Mutations in an antibody Fv directed at a WYL domain-containing protein

Target, a WYL domain-containing protein from Pseudomonadota (possibly a single domain of it): MLSSSFWDFLQAYKETIMEQTLVVIHVRFANDGSVREIGECPSGTSPQDWFNALSRHSSNGYESLSGGRGAFRLEPAVIEQIKAAVLSPVT

Starting Fv: VH: QVQLVQSGPEVKKPGASVKVSCKASGYTFLKLTISWVRQAPGQGLEWLGWIRVRIGKTNYAQKFQGRVTMTTDTSTSTASMELRSLRSDDTAVYYCARMIKIEIAGPRTRTTFILLPWGQGTLVTVSS VL: DIQMTQSPVSLSASVGDRVTITCRASQSGDGVVNWYQQKPGRAPKLLIYYELKVQTGGPSRFSGRGSETEFSLTISSLQPEDFATYYCQQSQGYTITFGQGTKLEIK

Co-folded model of the target and the binder:
């Protein structure tokens, strides 16, 4: 599918990216308490399901913010793990 | 658990150069980005630039372009900042700090950079 | 160039007071404002990034707010250890800019 030179580019690109990225996933709730907006939500996953998945994997990583908002603090690798779990076929 | 320990105080005359060093431990040195910040007595914080250790890429504040050089030595896990053509108003405490990228994912992604941790500072005195 | 202007430049307050320090950017941008605390003779210490405390479970009395060009740091009940100078900071295009600082003195 991908050429060997494309894979070499991706490896070099990863090595040049500033390491130690922390991701803050921002959440906004509607007045009825439902999830209105949430960052990093995978295609095909509802905002509520994504919030629930983050909550299960980040039991003490959620922090409330003013104005009906909140945040999760996660490393990119953890986010990818949670996305993989959410998108896996149900067995 | 990253620690940054800086070299000791320096006293210089106008026109000289100074090199301040910053030894890192508790993390993979090649993965660090090191920023340098100074503070003149009784003054605020002034950013000088950063160096990305793995590739040696630098970004200098415009005010210091041409006078500052930032380098690294991976064998000693040490970053260094050299300031040339010193003037009396270069008298300051010079700090190194680890620079970390933060992404804020929401309706749109925003990016910021923070400095955590800081070295203890190095006083450089330039006196005529 | 983005300039960061803090106000007030200095203030005096009593233990237990609520204080607010503001930080204004010269341009509306994509940036986030971060706050540092510096005590005399010490290196600055990151206090808040975005609206989050550095450690989960850190002192709840510190909170950050703001959007676009106007940001604030609030200390809801001032403690003796909060006597310090506070700096706002933002980033743009991989550059870092600090406000000029706000010196908080305890009466």
């Amino acid at each position: 599918m991908l050429s060997s030179s494309f894979w070499d580019f991706l490896q070099a690109y990863k090595e040049t990216i500033m390491e130690q990225t922390l991701v803050v996933i921002h959440v906004r709730f509607a007045n009825d308490g439902s999830v209105r907006e949430i960052g990093e939500c995978p295609s095909g996953t509802s905002p509520q399901d994504w919030f629930n998945a983050l909550s299960r994997h980040s039991s003490n990583g959620y922090e409330s913010l003013s104005g009906g908002r909140g945040a999760f603090r996660l490393e990119p690798a953890v986010i990818e793990q949670i996305k993989a779990a959410v998108l896996s076929p149900v067995t | 658990q990253v620690q940054l320990v800086q070299s000791g105080p320096e006293v210089k005359k106008p026109g000289a150069s100074v090199k301040v060093s910053c030894k890192a431990s508790g993390y993979t040195f090649l993965k660090l980005t090191i920023s340098w910040v100074r503070q003149a007595p009784g003054q605020g914080l002034e950013w000088l630039g950063w160096i990305r250790v793995r590739i040696g890429k630098t970004n200098y504040a415009q005010k210091f372009q041409g006078r500052v050089t930032m380098t690294t030595d991976t064998s000693t896990s040490t970053a260094s900042m050299e300031l040339r053509s010193l003037r009396s108003d270069d008298t300051a405490v010079y700090y190194c700090a680890r620079m970390i990228k933060i992404e804020i994912a929401g309706p749109r992604t925003r990016t910021t950079f923070i400095l955590l941790p800081w070295g203890q500072g190095t006083l450089v005195t330039v006196s005529s | 160039d983005i300039q960061m202007t803090q106000s007030p430049v200095s203030l005096s307050a009593s233990v237990g007071d609520r204080v607010t320090i503001t930080c204004r950017a010269s341009q509306s941008g994509d940036g986030v404002v971060n706050w540092y605390q510096q005590k005399p003779g010490r290196a600055p210490k990151l206090l808040i990034y975005y609206e989050l405390k550095v450690q989960t479970g850190g002192p709840s009395r510190f909170s950050g707010r703001g959007s676009e060009t106007e940001f604030s740091l609030t200390i809801s009940s001032l403690q003796p250890e909060d006597f310090a100078t506070y700096y706002c900071q933002q980033s743009q295009g991989y550059t870092i800019t600090f406000g000029q600082g706000t010196k908080l003195e305890i009466k």

The site comprised the target strand from Thr21 to Arg28, the preceding residues Thr16 to Gln20, and nearby side chains including Glu37, Glu40, Glu63, Leu65, Arg69 and Arg73. In the starting design, CDR-H3 paired with the strand through backbone hydrogen bonds, while CDR-L2 lay against Val24, His26 and their neighbours. Binder residues carry H: (heavy) or L: (light), target residues have no prefix, and numbering is sequential along each chain. All structures and effects on binding were predicted computationally, and none was measured. Each trial started from the best design so far, termed the parent.

Trial 1. H:F113Y was combined with L:V54E. H:Phe113 had no consistent target contact, and the L:Val54 backbone hydrogen-bonded to Arg73. Checked in silico, the pair made little difference, and the parent was kept. H:Tyr113 formed a hydrogen bond to Glu19, which brought no evident net benefit. L:Glu54 retained the bond to Arg73, as is reasonable for a contact made through the backbone.

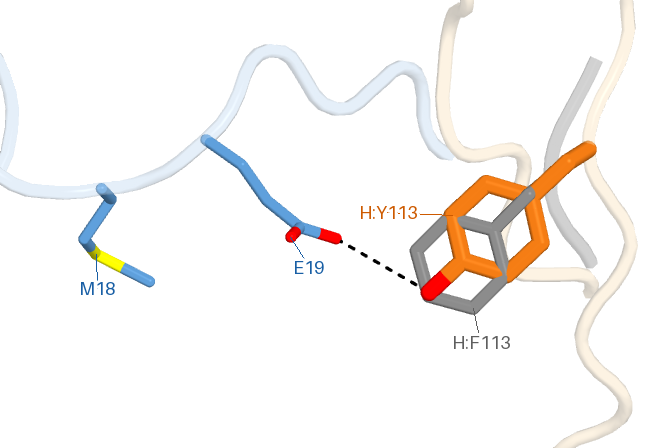
H:F113Y near Met18 and Glu19, with the old side chain in gray, the new one in orange and target residues in blue. Each close-up shows one of several predicted models, with close polar atoms joined by dashes; the description keeps to bonds found in a majority of the models.

Trial 2. H:K101Y and H:I104F placed aromatic rings in CDR-H3, where H:Lys101 had paired with the Leu22 backbone and H:Ile104 had rested against Val24. Predicted affinity went down, and both were discarded. The complex could not be modelled reliably, so no contacts were available to explain the loss.

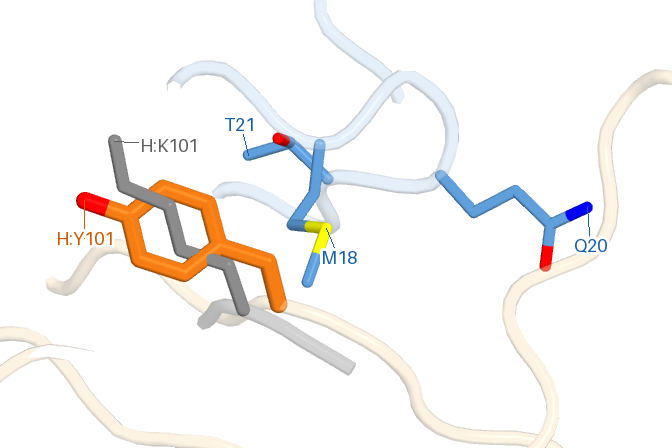
H:K101Y with Met18, Gln20 and Thr21.

Trial 3. H:K101R was paired with L:Y50W. H:Lys101 had bonded to the Leu22 backbone, while L:Tyr50 had lain against His26 and hydrogen-bonded to it and Arg69. The model expected binding to rise, and this design became the parent. H:Arg101 kept the backbone pairing and added contact with Thr21. L:Trp50 gave up the hydrogen bonds but covered Val24, His26 and Leu65. The broad indole ring probably suited this largely nonpolar patch, although either mutation could have produced the gain.

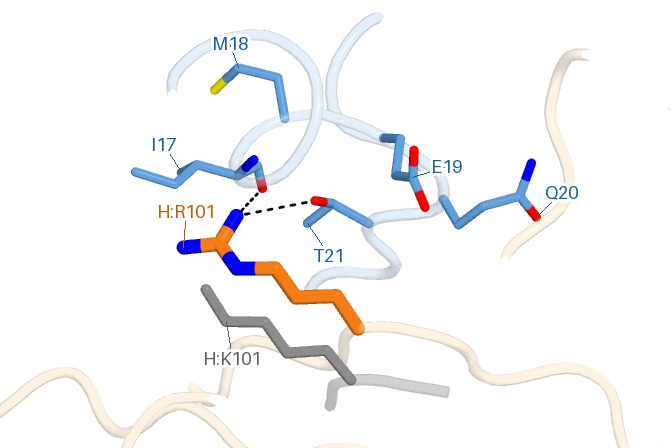
H:K101R beside the target segment from Ile17 to Thr21.

Trial 4. The reversion L:W50Y was made with L:Q55E. L:Trp50 had covered Val24, His26 and Leu65, whereas L:Gln55 had only grazed Arg73. The pair was computed to be unfavorable and was dropped. L:Tyr50 regained its bond to Arg69 but lost Val24 and Leu65, and L:Glu55 made no lasting contact. Together with trial 3, this suggested that nonpolar coverage was worth more here than the hydrogen bond, though neither trial isolated the position.

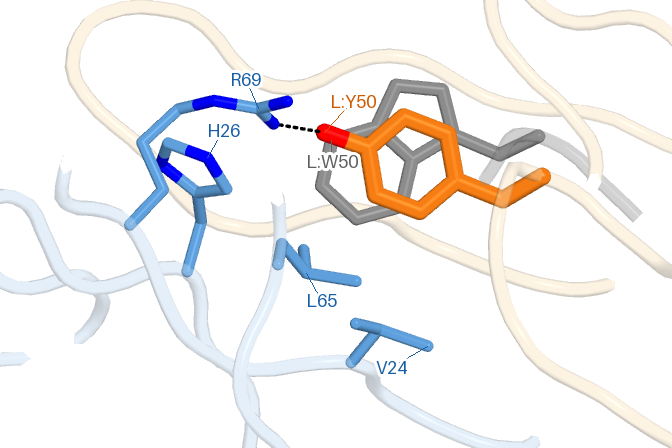
L:W50Y with Val24, His26, Leu65 and Arg69.

Trial 5. H:I100Q and H:I104W replaced isoleucines that had, respectively, brushed Gln20 and contacted Val24. On computational assessment, the variant fell far short of the parent, which was retained. H:Gln100 remained peripheral. H:Trp104 reached Val24 and His26, but L:Trp50 lost Val24, H:Glu103 lost Val23 and H:Ala105 lost Gly39. A second large ring on this patch may have crowded its neighbours.

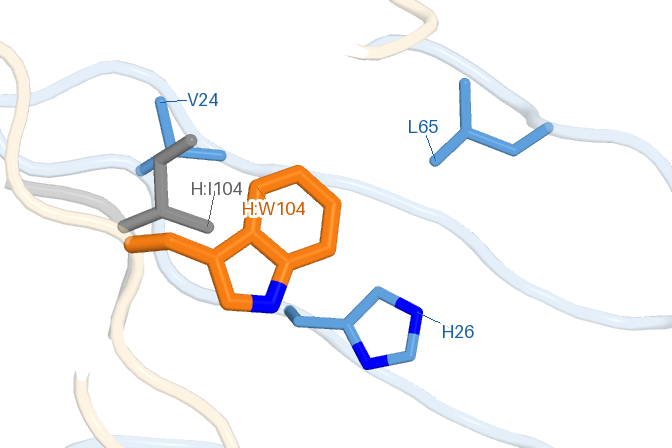
H:I104W with Val24, His26 and Leu65.

Trial 6. H:Y27F accompanied L:T56N. H:Tyr27 had packed against Gln20 and hydrogen-bonded to it, and L:Thr56 had skirted Asn60, Glu63 and Arg73. In silico the change appeared neutral, and it was not adopted. H:Phe27, lacking the hydroxyl, kept only marginal contact with Gln20, and L:Asn56 had no stable partner. Neither original side chain seemed essential.

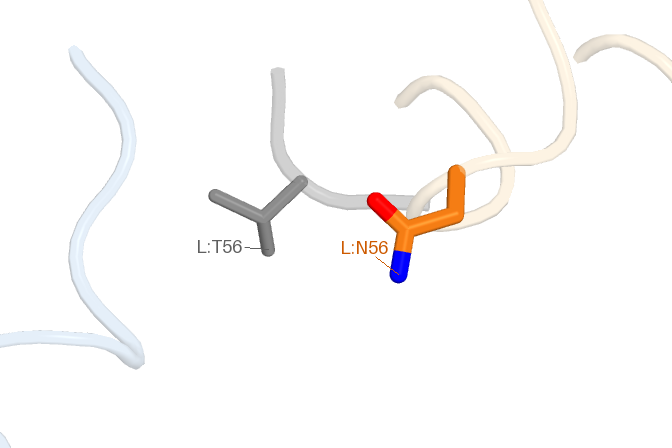
L:T56N, with the old binder laid onto the new pose and no target residue close enough to be drawn.

Trial 7. H:E103Y was made alone. H:Glu103 had paired with the backbone of Leu22 and Val24 and touched Thr21 and Val23, with its carboxylate close to that of Glu40. Predicted affinity went up, and the mutation was carried forward. H:Tyr103 preserved the backbone bonds and packed against Phe6 and Val23, while H:Pro107 gained contact with Glu37. The benefit probably came from relieving charge repulsion, from setting a ring against hydrophobic residues, or from both.

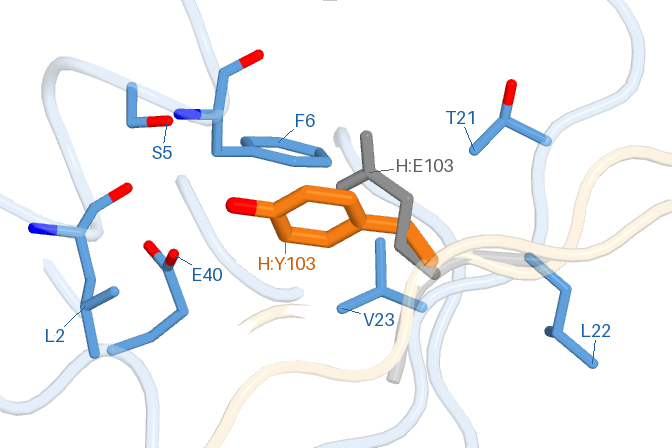
H:E103Y among target residues including Phe6, Thr21, Val23 and Glu40.

Trial 8. H:R98Q and H:R101T removed two positive charges. H:Arg98 had hydrogen-bonded to Gln20, and H:Arg101 had touched Phe9 and Thr21 while pairing with the backbone of Gln20 and Leu22. The model expected binding to hold, and the parent stood. H:Gln98 and H:Thr101 reproduced these contacts, suggesting that neither charge was required.

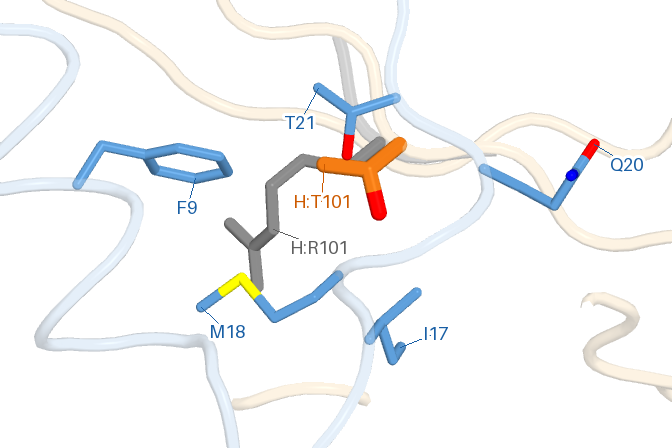
H:R101T with Phe9, Ile17, Met18, Gln20 and Thr21.

Trial 9. L:L52K and L:K53M altered adjacent CDR-L2 residues. L:Leu52 had nestled among Val24, Glu63, Ala71 and Arg73, and L:Lys53 had formed a salt bridge with Glu63 and a backbone hydrogen bond to Arg73. The prediction was strongly unfavorable, and the pair was rejected. L:Lys52 only grazed Glu63 and Leu65, and L:Met53 scarcely reached Arg73. Lysine probably fitted poorly where leucine had packed, and methionine could not form the salt bridge, but the two costs were not separated.

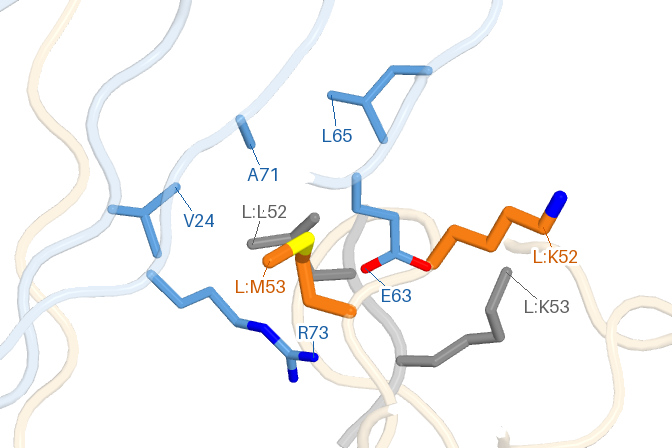
L:L52K and L:K53M with Val24, Glu63, Leu65, Ala71 and Arg73.

Trial 10. H:I104L was combined with L:Q55H. H:Ile104 had packed against Val24, and L:Gln55 had lain at the edge of Arg73. As modelled, the variant underperformed the parent and was set aside. The contacts were essentially unchanged and did not explain the result. A preference for β-branched isoleucine in a strand was plausible, but an effect of L:His55 could not be excluded.

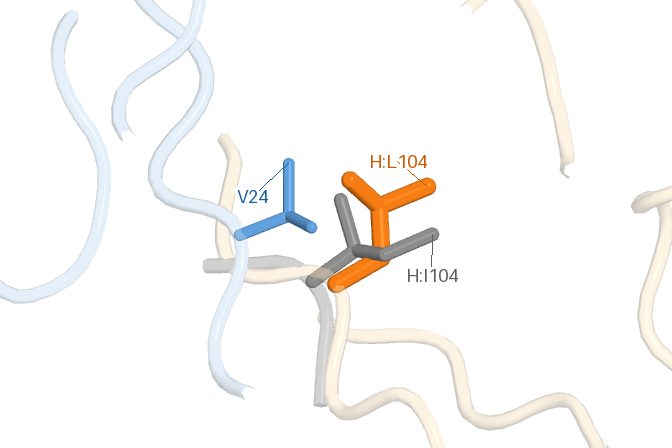
H:I104L beside Val24.

Trial 11. H:Y103K was paired with the framework mutation L:Y49I. The H:Tyr103 ring had contacted Phe6 and Val23, while L:Tyr49 had rested on Leu22 and hydrogen-bonded to Arg73. The in silico check indicated a large deterioration, and neither was kept. H:Lys103 retained the backbone pairing and Val23 and formed a salt bridge with Glu40, but lost Phe6. L:Ile49 made no persistent contact. The new charge pair apparently could not compensate for removing both aromatic rings.

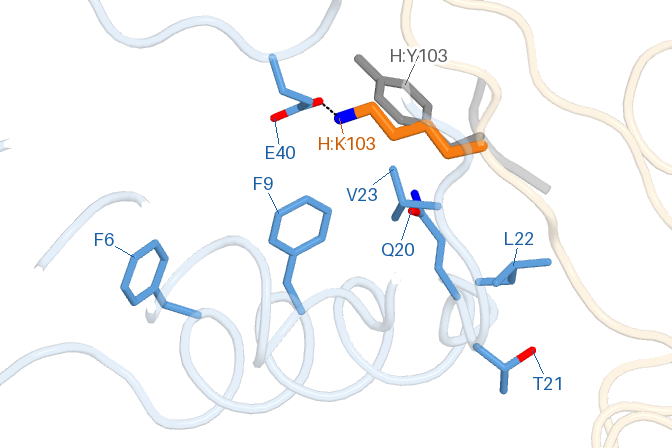
H:Y103K among target residues including Phe6, Val23 and Glu40.

Trial 12. H:M99R and H:P107W flanked the paired stretch of CDR-H3. H:Met99 had made slight contact with Gln20, and H:Pro107 had touched Glu37. Computed affinity increased, and the variant became the parent. H:Arg99 took over a salt bridge to Glu19 from H:Arg52, and H:Phe113 now packed against the same glutamate. H:Trp107 spread across His26, Val27, Arg28, Glu37 and Arg69. Both the wider packing and the rearrangement around Glu19 may have contributed.

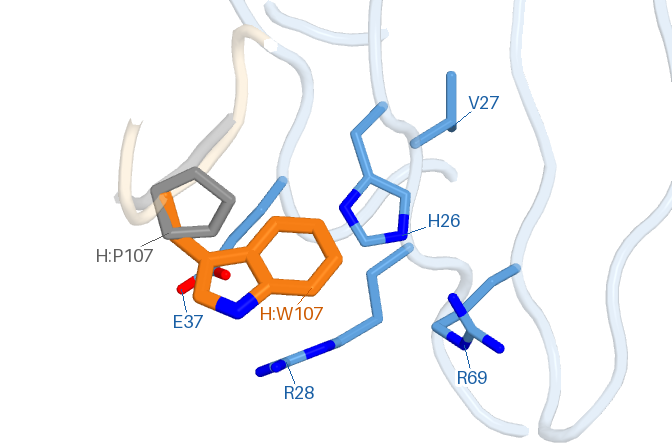
H:P107W with His26, Val27, Arg28, Glu37 and Arg69.

Trial 13. H:F113N alone replaced the ring lying against Glu19. The model expected binding to fall, and phenylalanine was retained. H:Asn113 had no consistent target contact, H:Arg101 lost Thr21 and H:Ala105 lost Gly39. Since tyrosine had been tolerated in trial 1, an aromatic residue here may have helped to support the loop.

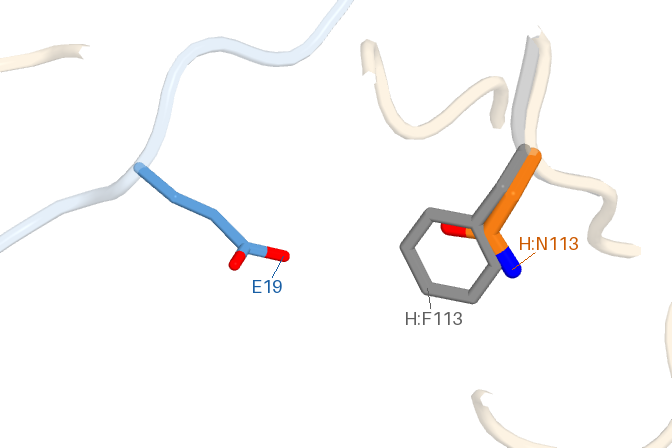
H:F113N beside Glu19.

Trial 14. H:G106R was made with L:E51R. H:Gly106 had lightly touched His26 and Gly39, and L:Glu51 had formed a salt bridge with Arg69. The pair was predicted to be unfavorable and was discarded. H:Arg106 packed against His26, but H:Trp107 lost Val27 and Arg28, and L:Arg51 placed a positive charge near Arg69. Charge repulsion and displacement of the tryptophan were both plausible causes.

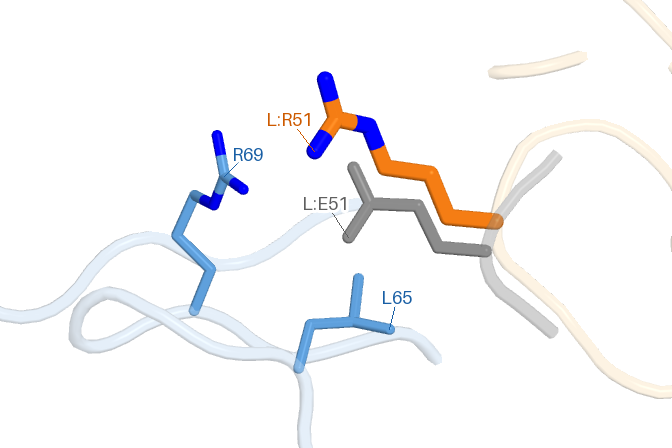
L:E51R with Leu65 and Arg69.

Trial 15. L:Y49F removed the hydroxyl from a residue that had contacted Leu22 and hydrogen-bonded to Arg73. Assessed by the model, the variant performed like the parent and did not replace it. L:Phe49 packed against both Leu22 and Arg73. The hydrogen bond therefore seemed dispensable, whereas trial 11 was consistent with a need for the ring.

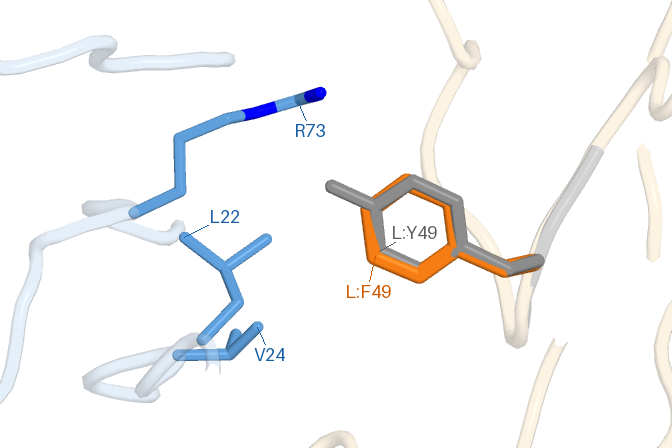
L:Y49F with Leu22, Val24 and Arg73.

Trial 16. L:Y49F was combined with L:Y94L. L:Tyr49 had engaged Leu22 and Arg73, and L:Tyr94 in CDR-L3 had just reached Glu19. In silico there was no clear difference, and the parent was kept. L:Phe49 packed as before, L:Leu94 had no stable contact, and L:Leu52 no longer leaned on Arg73. L:Tyr94 probably contributed little to the interface.

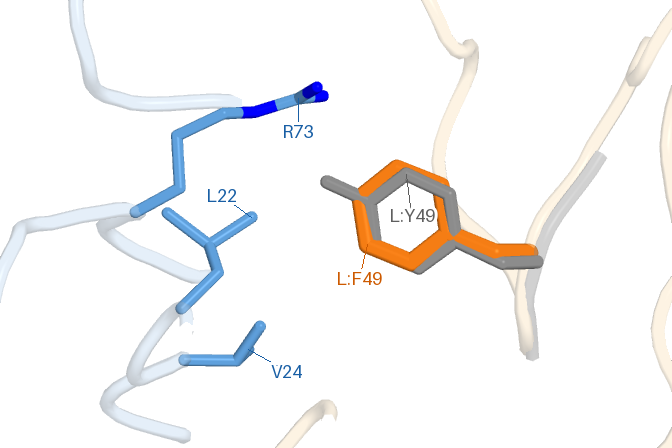
L:Y49F in the double mutant, with Leu22, Val24 and Arg73.

The best design arose in trial 12 and carried H:M99R, H:K101R, H:E103Y, H:P107W and L:Y50W. It was predicted to bind far better than the starting Fv, and its interface was modelled with confidence.

Final Fv: VH: QVQLVQSGPEVKKPGASVKVSCKASGYTFLKLTISWVRQAPGQGLEWLGWIRVRIGKTNYAQKFQGRVTMTTDTSTSTASMELRSLRSDDTAVYYCARRIRIYIAGWRTRTTFILLPWGQGTLVTVSS VL: DIQMTQSPVSLSASVGDRVTITCRASQSGDGVVNWYQQKPGRAPKLLIYWELKVQTGGPSRFSGRGSETEFSLTISSLQPEDFATYYCQQSQGYTITFGQGTKLEIK

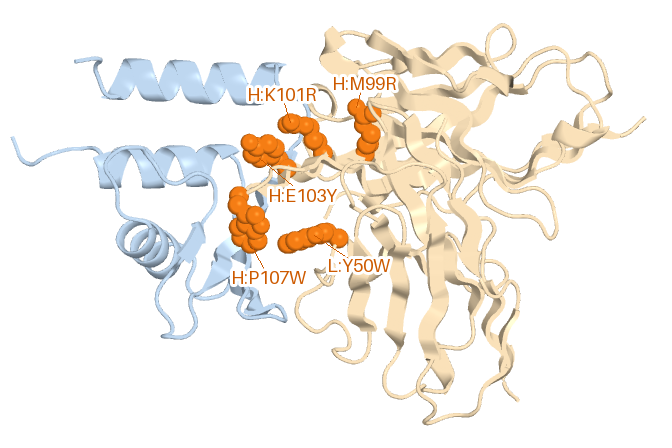
The final complex, with the target in pale blue, the binder in pale orange and side chains that differ from the start as orange spheres.

Overall, the predictions favored a CDR-H3 whose backbone, from H:Arg101 to H:Ala105, paired with the target from Gln20 to His26, with aromatic side chains extending the interface. H:Tyr103, the only improvement isolated as a single mutation, lay on Val23 and in the final model hydrogen-bonded to Glu40. H:Trp107 covered the surface around Arg28 and Glu37, while H:Arg99 and an aromatic residue at H:113 engaged Glu19. Isoleucine remained the best-supported choice at H:104 against Val24, although every replacement came with a second mutation.

On the light chain, the predictions favored an aromatic ring at L:49 against Leu22, tryptophan at L:50 over Val24, His26 and Leu65, and leucine at L:52 beside Val24 and Ala71. Complementary charges bordered this patch, with L:Glu51 facing Arg69 and L:Lys53 facing Glu63. The hydroxyls of H:Tyr27 and L:Tyr49 and the charges of H:Arg98 and H:Arg101 appeared optional.

Weaker predicted binding accompanied like charges near Glu40 or Arg69, added bulk at H:104 or H:106, loss of the ring at H:113, and lysine in place of H:Tyr103 or L:Leu52. Most of these features were seen in double mutants, so they are best avoided without being regarded as proven causes. In these models, a new hydrogen bond or salt bridge did not make up for lost nonpolar packing.